Interviewer: The target is an XRE family transcriptional regulator from Bacteroidales, and the stretch used here may be one domain of it. Target sequence: MHIGRHIRKVLDMQGMPVAVFARKLHTVRVNAYDIFERRSIDTELLCRISQILNYNFFHDLSEDFTEKQNASLNRKF
The binder is an antibody Fv. Starting heavy and light chains: VH: QVQLQESGPGLVKPSETLSLTCTVSGGSSYYGNYPWTWIRQSPGKGLEWIGHIFQLEKTSYNPSLKSRLTISIDTSKTQFSLKLSSVTAADTAIYYCVRLYLLSSSTIWGQGTMVTVSS VL: DIQMTQSPSSLSASVGDRVTITCQASQDIRNYVNWYQQKPGKAPKLLIYDASNLKTGVPSRFSGSGSGTDFTFTISSLQPEDIATYFCQHYYGGEVAFGGGTKVEIK

Computed backbone of the complex, before any changes:
Amino acid sequence: MHIGRHIRKVLDMQGMPVAVFARKLHTVRVNAYDIFERRSIDTELLCRISQILNYNFFHDLSEDFTEKQNASLNRKF
Amino acid sequence: QVQLQESGPGLVKPSETLSLTCTVSGGSSYYGNYPWTWIRQSPGKGLEWIGHIFQLEKTSYNPSLKSRLTISIDTSKTQFSLKLSSVTAADTAIYYCVRLYLLSSSTIWGQGTMVTVSS
Amino acid sequence: DIQMTQSPSSLSASVGDRVTITCQASQDIRNYVNWYQQKPGKAPKLLIYDASNLKTGVPSRFSGSGSGTDFTFTISSLQPEDIATYFCQHYYGGEVAFGGGTKVEIK
């Protein structure tokens, strides 16, 4: 999963402007756009983003991991 | 695995209310991340988004149907529902319930149920 | 609301042919486009998500590309089992809409 692009999709689904997101995150617009391009971010930042968007990104990471784990187990057998 | 199954009457009289239920089985306990969605497909027409409920309470409705439409979710019964009032023959379609997911690889469709609006 | 204009509405091709289907959005929707295959009597099946990502288990002859307003779906070598109707779908801005569909037949 590309976490930054996934955060952007949730943002867009809610109709939140990037400028509003950046303000709530206490950062500038340029850094918000950098976040959307990251394949990984630290869990503290992900917690803050999850709270800002009222969306549990940790649930989605767990679902993605489980899907990949099941695919790997099927191939090993 | 999560499965979705539509249920409700297959025949509805004109001017009455179409009422469908989608039962979610094998499911995750977390409903807030998913747009719980209704989509229909009429004979000779394409797929039409009816609407969805997101984060358990935020509804988005197709503007052409909005005045007649209610979508709701009951997590205690693992169900979400569609009510479409004042139906006409134009509402005859196959109705699908769909768990849309923003990681689109995890989108799940029900099998569909045919609803006919006829006297 | 955001409209998806899909073309062609139908096509006929031989086994092994390259098939191309296009969708145009009425505004910039980034890459928030999916492609579905639907066979008669069945629910749509997701093939391509986010414009270009192949869903796990889908044959590699299927591909997608595009961003912004113009999107392309391609079957590199048409097979008999690919007879179906194909739909594009956007999910931009909390809305969902589908293209009109493309019926693909073998001649």
């Amino acid at each position: 999963m590309h976490i930054g692009r996934h955060i952007r999709k949730v943002l867009d689904m809610q109709g939140m402007p990037v400028a509003v997101f950046a303000r709530k995150l206490h950062t500038v617009r340029v850094n918000a756009y950098d976040i959307f391009e990251r394949r990984s971010i630290d869990t503290e930042l992900l917690c803050r983003i999850s709270q800002i968007l009222n969306y549990n990104f940790f649930h989605d990471l767990s679902e993605d991991f489980t899907e990949k784990q099941n695919a790997s187990l099927n191939r090993k057998f | 695995q999560v499965q979705l199954q539509e249920s409700g009457p297959g025949l509805v009289k004109p001017s009455e209310t179409l009422s469908l239920t989608c039962t979610v089985s094998g499911g995750s306990s977390y409903y807030g991340n998913y747009p719980w969605t209704w989509i229909r497909q009429s004979p000779g027409k394409g797929l039409e988004w009816i609407g969805h409920i997101f984060q358990l309470e935020k509804t988005s409705y197709n503007p052409s149907l909005k005045s007649r439409l209610t979508i709701s979710i009951d997590t205690s019964k693992t169900q979400f529902s569609l009510k479409l009032s004042s139906v006409t023959a134009a509402d005859t379609a196959i109705y699908y319930c769909v768990r849309l997911y923003l990681l689109s690889s995890s989108t799940i469709w029900g099998q569909g149920t045919m609803v006919t609006v006829s006297s | 609301d955001i409209q998806m204009t899909q073309s062609p509405s139908s096509l006929s091709a031989s086994v092994g042919d390259r098939v191309t289907i296009t969708c145009q959005a009425s505004q910039d929707i980034r890459n928030y486009v999916n492609w579905y295959q639907q066979k008669p009597g069945k629910a749509p099946k997701l093939l391509i998500y986010d414009a270009s990502n192949l869903k796990t288990g889908v044959p590699s002859r299927f591909s997608g590309s595009g961003s912004g307003t113009d999107f392309t779906f391609t079957i590199s070598s048409l097979q008999p089992e690919d007879i179906a109707t194909y739909f594009c779908q956007h999910y931009y801005g909390g809305e969902v809409a589908f293209g009109g569909g493309t019926k693909v037949e073998i001649k």
How does this starting design sit?

Designer: Residues are numbered straight along each chain. The heavy chain covers most of the site. Its first CDR places Y30, N33 and Y34 around target Y55, N56, H59 and D60, with P35 against target M13. In the second CDR, F54 lies on target Y55, and the Q55 side chain hydrogen-bonds to the backbone of target N54. In the third, Y101 meets target D60, while L102 and L103 cover target M1, H6, V10 and M13. The light chain handles a charged patch: R30 pairs with target D12, D50 pairs with target K9, Y32 touches both, and Y91 rests on target K9.

Interviewer: How solid is all this?

Designer: The structures and the rankings are both computed. They reflect how good the interface looks to a model, and no experiment stands behind them.

Interviewer: Take the first mutation, heavy Y34Q, in the first heavy CDR. What does it do?

Designer: Predicted affinity falls, so the starting design remains the current lead. Y34 hydrogen-bonds to target H59. Q34 loses that bond and only grazes target Y55. Nearby, heavy Y30 and N33 also let go of target H59, though heavy Y31 moves onto it. Probably the smaller, non-aromatic glutamine can't replace what tyrosine does beside that histidine.

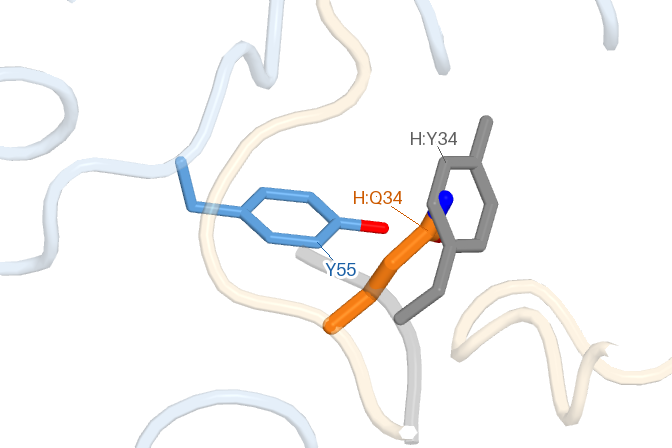
Close-up of heavy Y34Q with target Y55, the old binder laid onto the new pose: old side chain gray, new one orange, target residue blue. Here and below, any dashes link polar atoms that lie close in one sampled model; the text goes by what most predictions agree on, which may be fewer bonds.

Interviewer: Next is a double mutant of the current lead, heavy Y101I with heavy S105P, both in the third heavy CDR.

Designer: It ranks lower, and the lead stays put. Y101 packs against target D60 and hydrogen-bonds to it; I101 has only faint contact there. P105 does settle on target E67, where S105 had little contact. Isoleucine has no polar group to offer an aspartate, which may be the trouble, but this pair alone can't say which mutation is to blame.

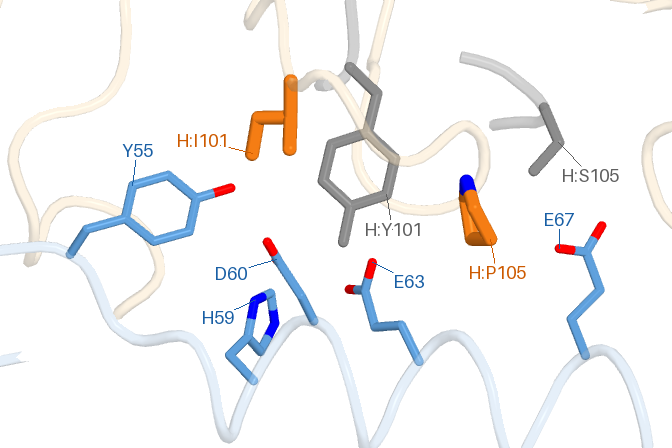
Close-up of heavy Y101I and S105P with target Y55, H59, D60, E63 and E67.

Interviewer: Over to the light chain: Y32E, in its first CDR, between target K9 and D12.

Designer: This mutant is a far poorer predicted binder, and it isn't carried forward. Y32 lies against both target residues and hydrogen-bonds to D12. With E32, the model no longer places the binder with any confidence, so there are no new contacts to read. A likely reason is that glutamate brings negative charge close to target D12, which is negative too.

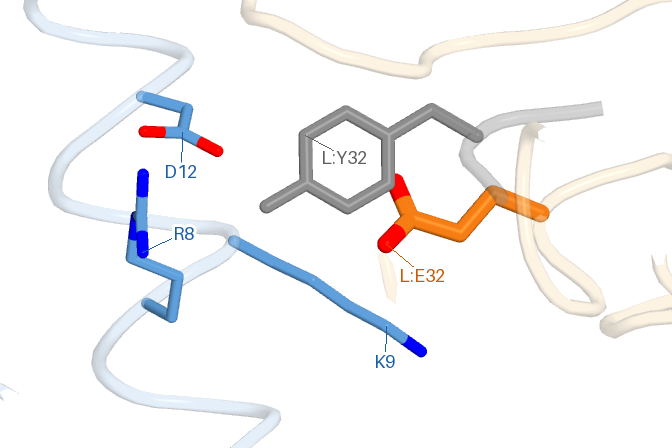
Close-up of light Y32E with target R8, K9 and D12.

Interviewer: Then light G93E, in the third light CDR. That is another glutamate near target D12.

Designer: This time the predicted affinity holds about level, and the lead is unchanged. G93 has only slight contact with target D12 and M13. In the mutant, the backbone at E93 bonds to the backbone of target D12, and the residue also packs on target G15. Those extra contacts don't translate into a better ranking, and the contacts don't show why.

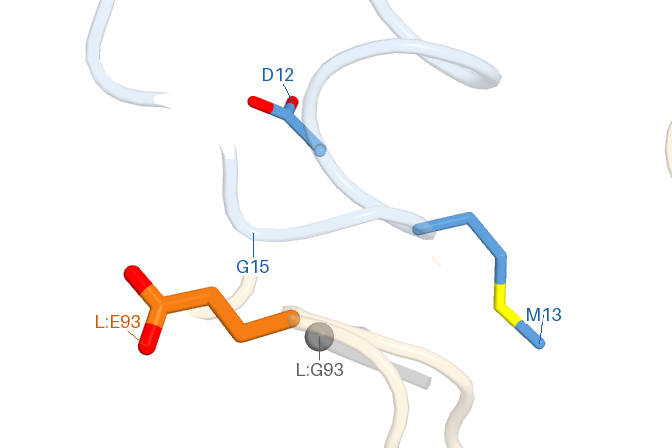
Close-up of light G93E with target D12, M13 and G15.

Interviewer: Back on the heavy chain, Q55T in the second CDR.

Designer: A poorer predicted binder, so the lead stands. The Q55 side chain hydrogen-bonds to the backbone of target N54, whereas T55 finds no lasting contact. Heavy N33 also loses its bonds to target N56 and D60. Threonine is shorter and lacks the amide, so it probably falls short of the loop.

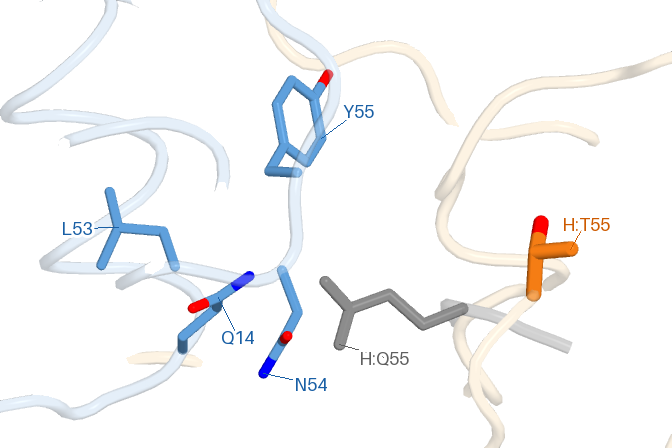
Close-up of heavy Q55T with target Q14, L53, N54 and Y55.

Interviewer: Heavy position 101 returns, now alone, as Y101L.

Designer: Again the mutant ranks lower and is dropped. L101 shifts onto target Y55 and gives up both the packing and the hydrogen bond at target D60. Heavy L102 also loses its backbone bond to target K9. As with isoleucine, a purely greasy side chain seems a weak partner for an acid, and here no second mutation clouds the reading.

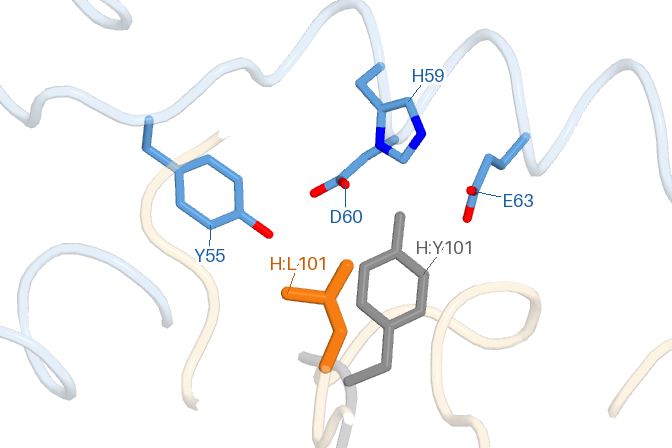
Close-up of heavy Y101L with target Y55, H59, D60 and E63.

Interviewer: Now a light-chain pair in the third CDR, Y91L with G93N.

Designer: Predicted affinity rises, and this double mutant becomes the current lead. Y91 rests on target K9; L91 turns to target M13 instead. At N93, a backbone-to-backbone bond forms with target D12. Heavy Q55 also gains contacts with target L53 and N54. Leucine against methionine is a natural greasy match, which may help, but the two mutations arrive together and the credit can't be divided.

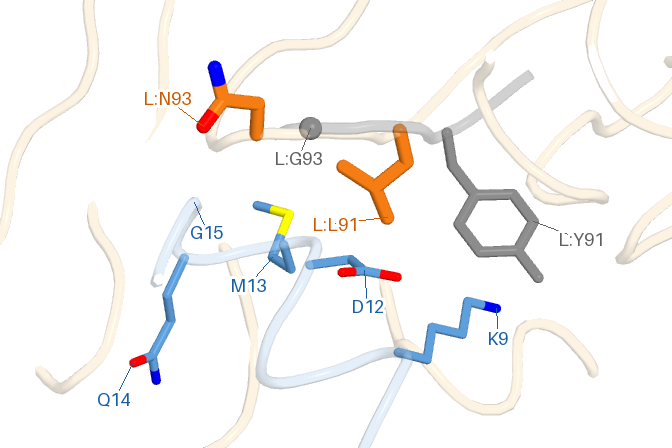
Close-up of light Y91L and G93N with target K9, D12, M13, Q14 and G15.

Interviewer: On that new lead, heavy Y34P.

Designer: It's a poorer predicted binder, so the lead keeps Y34. P34 has no steady contact with the target, and the bond to target H59 disappears. Heavy R99 picks up a salt bridge with target E63, yet neighboring P35 comes off target M13. Proline is small and has no side-chain polar group, so it likely leaves the histidine unanswered.

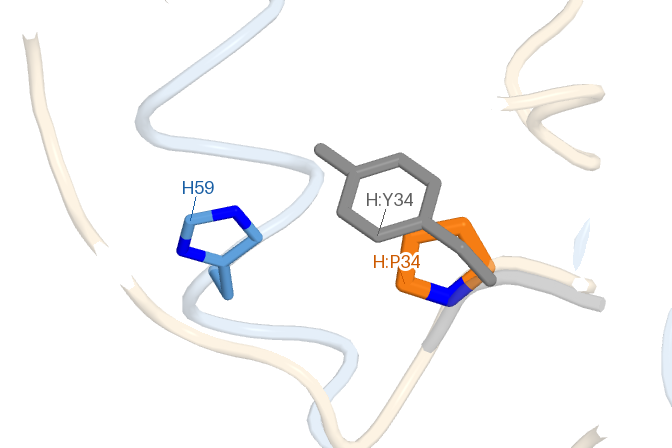
Close-up of heavy Y34P with target H59.

Interviewer: Heavy S106E, in the third heavy CDR?

Designer: No real change in predicted affinity, and the lead is kept. S106 has no steady contact at this stage. E106 ends up near target E67, acid beside acid, and heavy P35 and F54 lose their packing on target M13 and Q14. The like charges offer no obvious benefit, though the predicted cost is negligible.

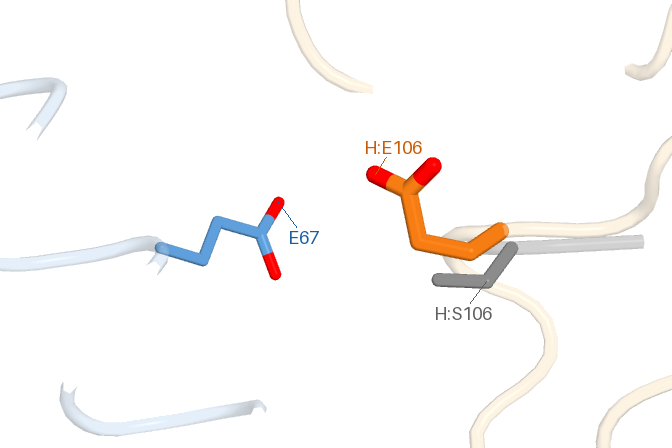
Close-up of heavy S106E with target E67.

Interviewer: Light G94N, next door to the earlier light-chain pair.

Designer: This mutant is a better predicted binder and takes over as the current lead. The contacts don't really explain it: residue 94 bonds backbone to backbone with target M13 both before and after, and heavy F54 even lets go of target Q14. Asparagine does add a polar side chain where glycine has none, but its benefit isn't visible in this comparison.

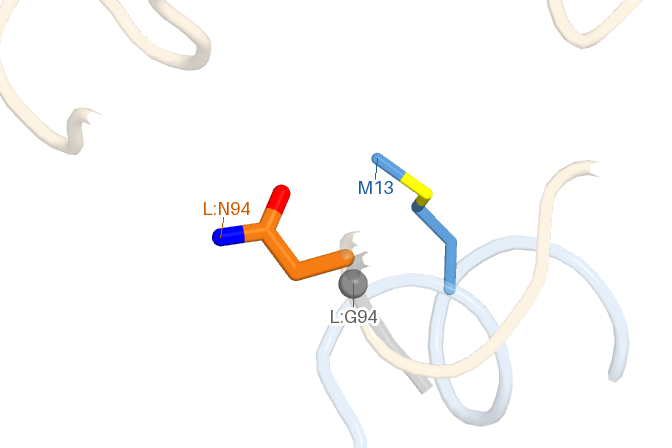
Close-up of light G94N with target M13.

Interviewer: Heavy position 34 once more, as Y34D.

Designer: Predicted affinity decreases, and the lead survives. D34 makes no lasting contact, so the bond to target H59 is lost. Heavy Y101 also loses its contacts with target D60. Aspartate is much smaller than tyrosine and has no ring, which fits the pattern seen with glutamine and proline.

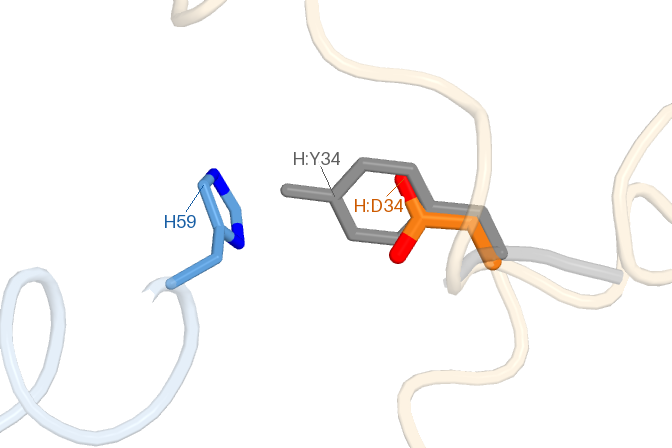
Close-up of heavy Y34D with target H59.

Interviewer: And its neighbor, heavy P35Y?

Designer: It ranks higher and becomes the current lead. Both P35 and Y35 pack on target M13, so the partner is the same. Elsewhere, heavy Q55 now bonds to the side chain of target N54, and heavy Y101 reaches target E63, while heavy Y30 leaves target N56. The larger aromatic ring probably covers the methionine better than proline does.

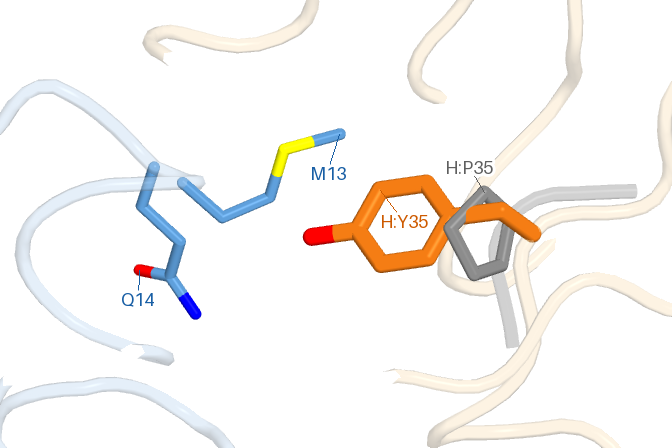
Close-up of heavy P35Y with target M13 and Q14.

Interviewer: Light N93G puts the original glycine back at that position.

Designer: The ranking barely moves, so the lead keeps N93. The backbone bond to target D12 is there with either residue, which makes sense because it needs no side chain. It also hints that L91 matters more than N93 in the earlier pair, although the surrounding design has changed since then.

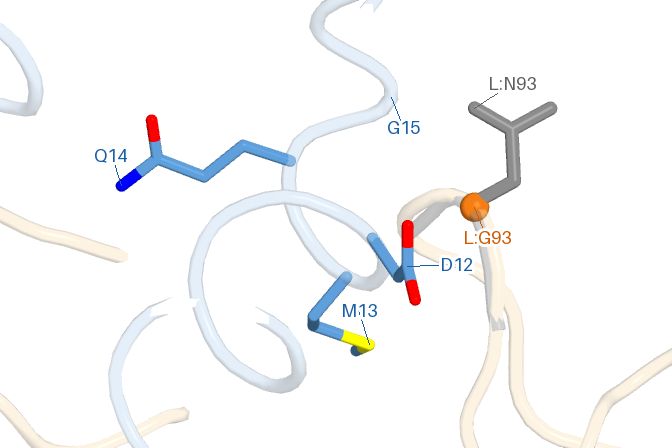
Close-up of light N93G with target D12, M13, Q14 and G15.

Interviewer: Another double mutant: heavy Q55N with light I29V, the latter in the first light CDR.

Designer: Roughly level with the lead, which stays as it is. Q55 bonds to both the backbone and the side chain of target N54 and packs on it; N55 keeps only the backbone bond. Light residue 29 has no steady contact in either form. Asparagine retains the amide that threonine lacks, which may be why this swap is tolerated.

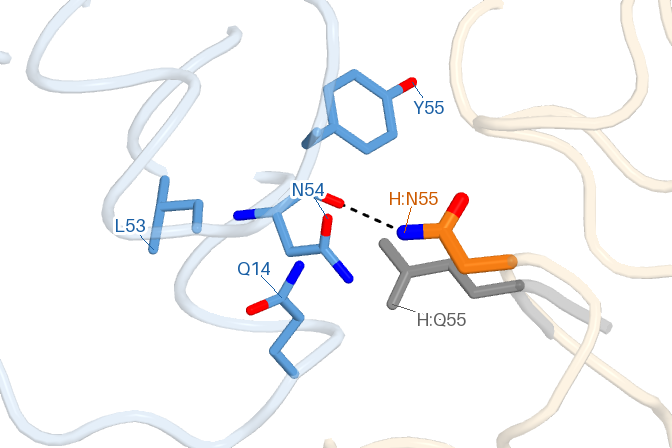
Close-up of heavy Q55N with target Q14, L53, N54 and Y55.

Interviewer: Heavy Y34N together with heavy S104R, then.

Designer: Predicted affinity stays about where it is, and the lead isn't replaced. N34 loses the contacts with target H59, as other replacements do. R104, where serine hardly touches target K9, forms salt bridges with target D64 and E67. The new charge pairing may offset the loss at position 34, but only separate mutants could show that.

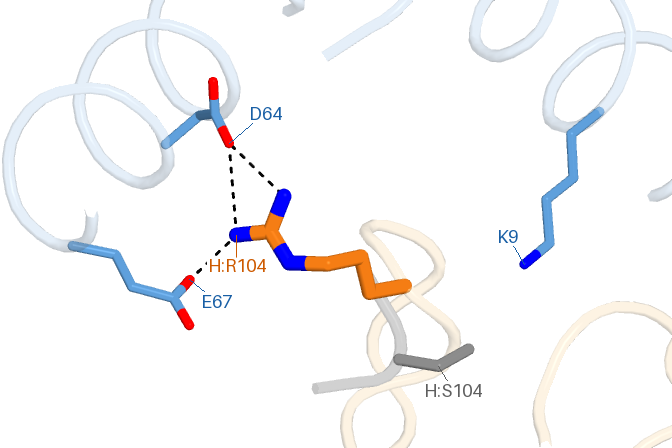
Close-up of heavy S104R with target K9, D64 and E67.

Interviewer: Where does that leave the lead?

Designer: The best design is the heavy P35Y mutant, which also carries light Y91L, G93N and G94N. It's a far better predicted binder than the start, and its modelled interface is confident. Final heavy and light chains: VH: QVQLQESGPGLVKPSETLSLTCTVSGGSSYYGNYYWTWIRQSPGKGLEWIGHIFQLEKTSYNPSLKSRLTISIDTSKTQFSLKLSSVTAADTAIYYCVRLYLLSSSTIWGQGTMVTVSS VL: DIQMTQSPSSLSASVGDRVTITCQASQDIRNYVNWYQQKPGKAPKLLIYDASNLKTGVPSRFSGSGSGTDFTFTISSLQPEDIATYFCQHLYNNEVAFGGGTKVEIK

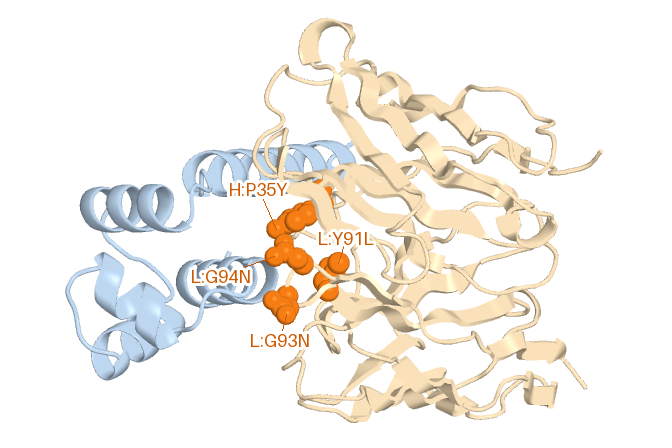
The whole final complex, target pale blue and binder pale orange, with the side chains that differ from the start as orange spheres.

Interviewer: So what does this target want from a binder?

Designer: On the heavy chain, the predictions favor tyrosine at 34, facing target H59. Glutamine, proline and aspartate all rank lower there, and asparagine holds level only alongside R104. They also favor tyrosine at 101, where a ring and a polar group meet target D60; leucine alone is poorer, and isoleucine is poorer in a pair. Position 55 wants an amide that reaches target N54: glutamine is the safe choice, asparagine looks tolerable, and threonine doesn't. At 35, a broad aromatic suits target M13.

On the light chain, tyrosine at 32 looks essential among the residues tried, and an acid there, beside target D12, is the clearest thing to avoid. Leucine at 91 suits target M13, though it is tested only together with N93. Position 93 itself is forgiving. Asparagine at 94 is favored, and in the final model its side chain reaches the backbone of target Q14.

Near target E63, D64 and E67, extra negative charge on the binder brings no predicted gain, while arginine at heavy 104 is worth testing with Y34 intact. Heavy N33, L102 and L103 and light R30 and D50 also carry contacts in the final model, but none of them is ever mutated, so their importance is still an inference.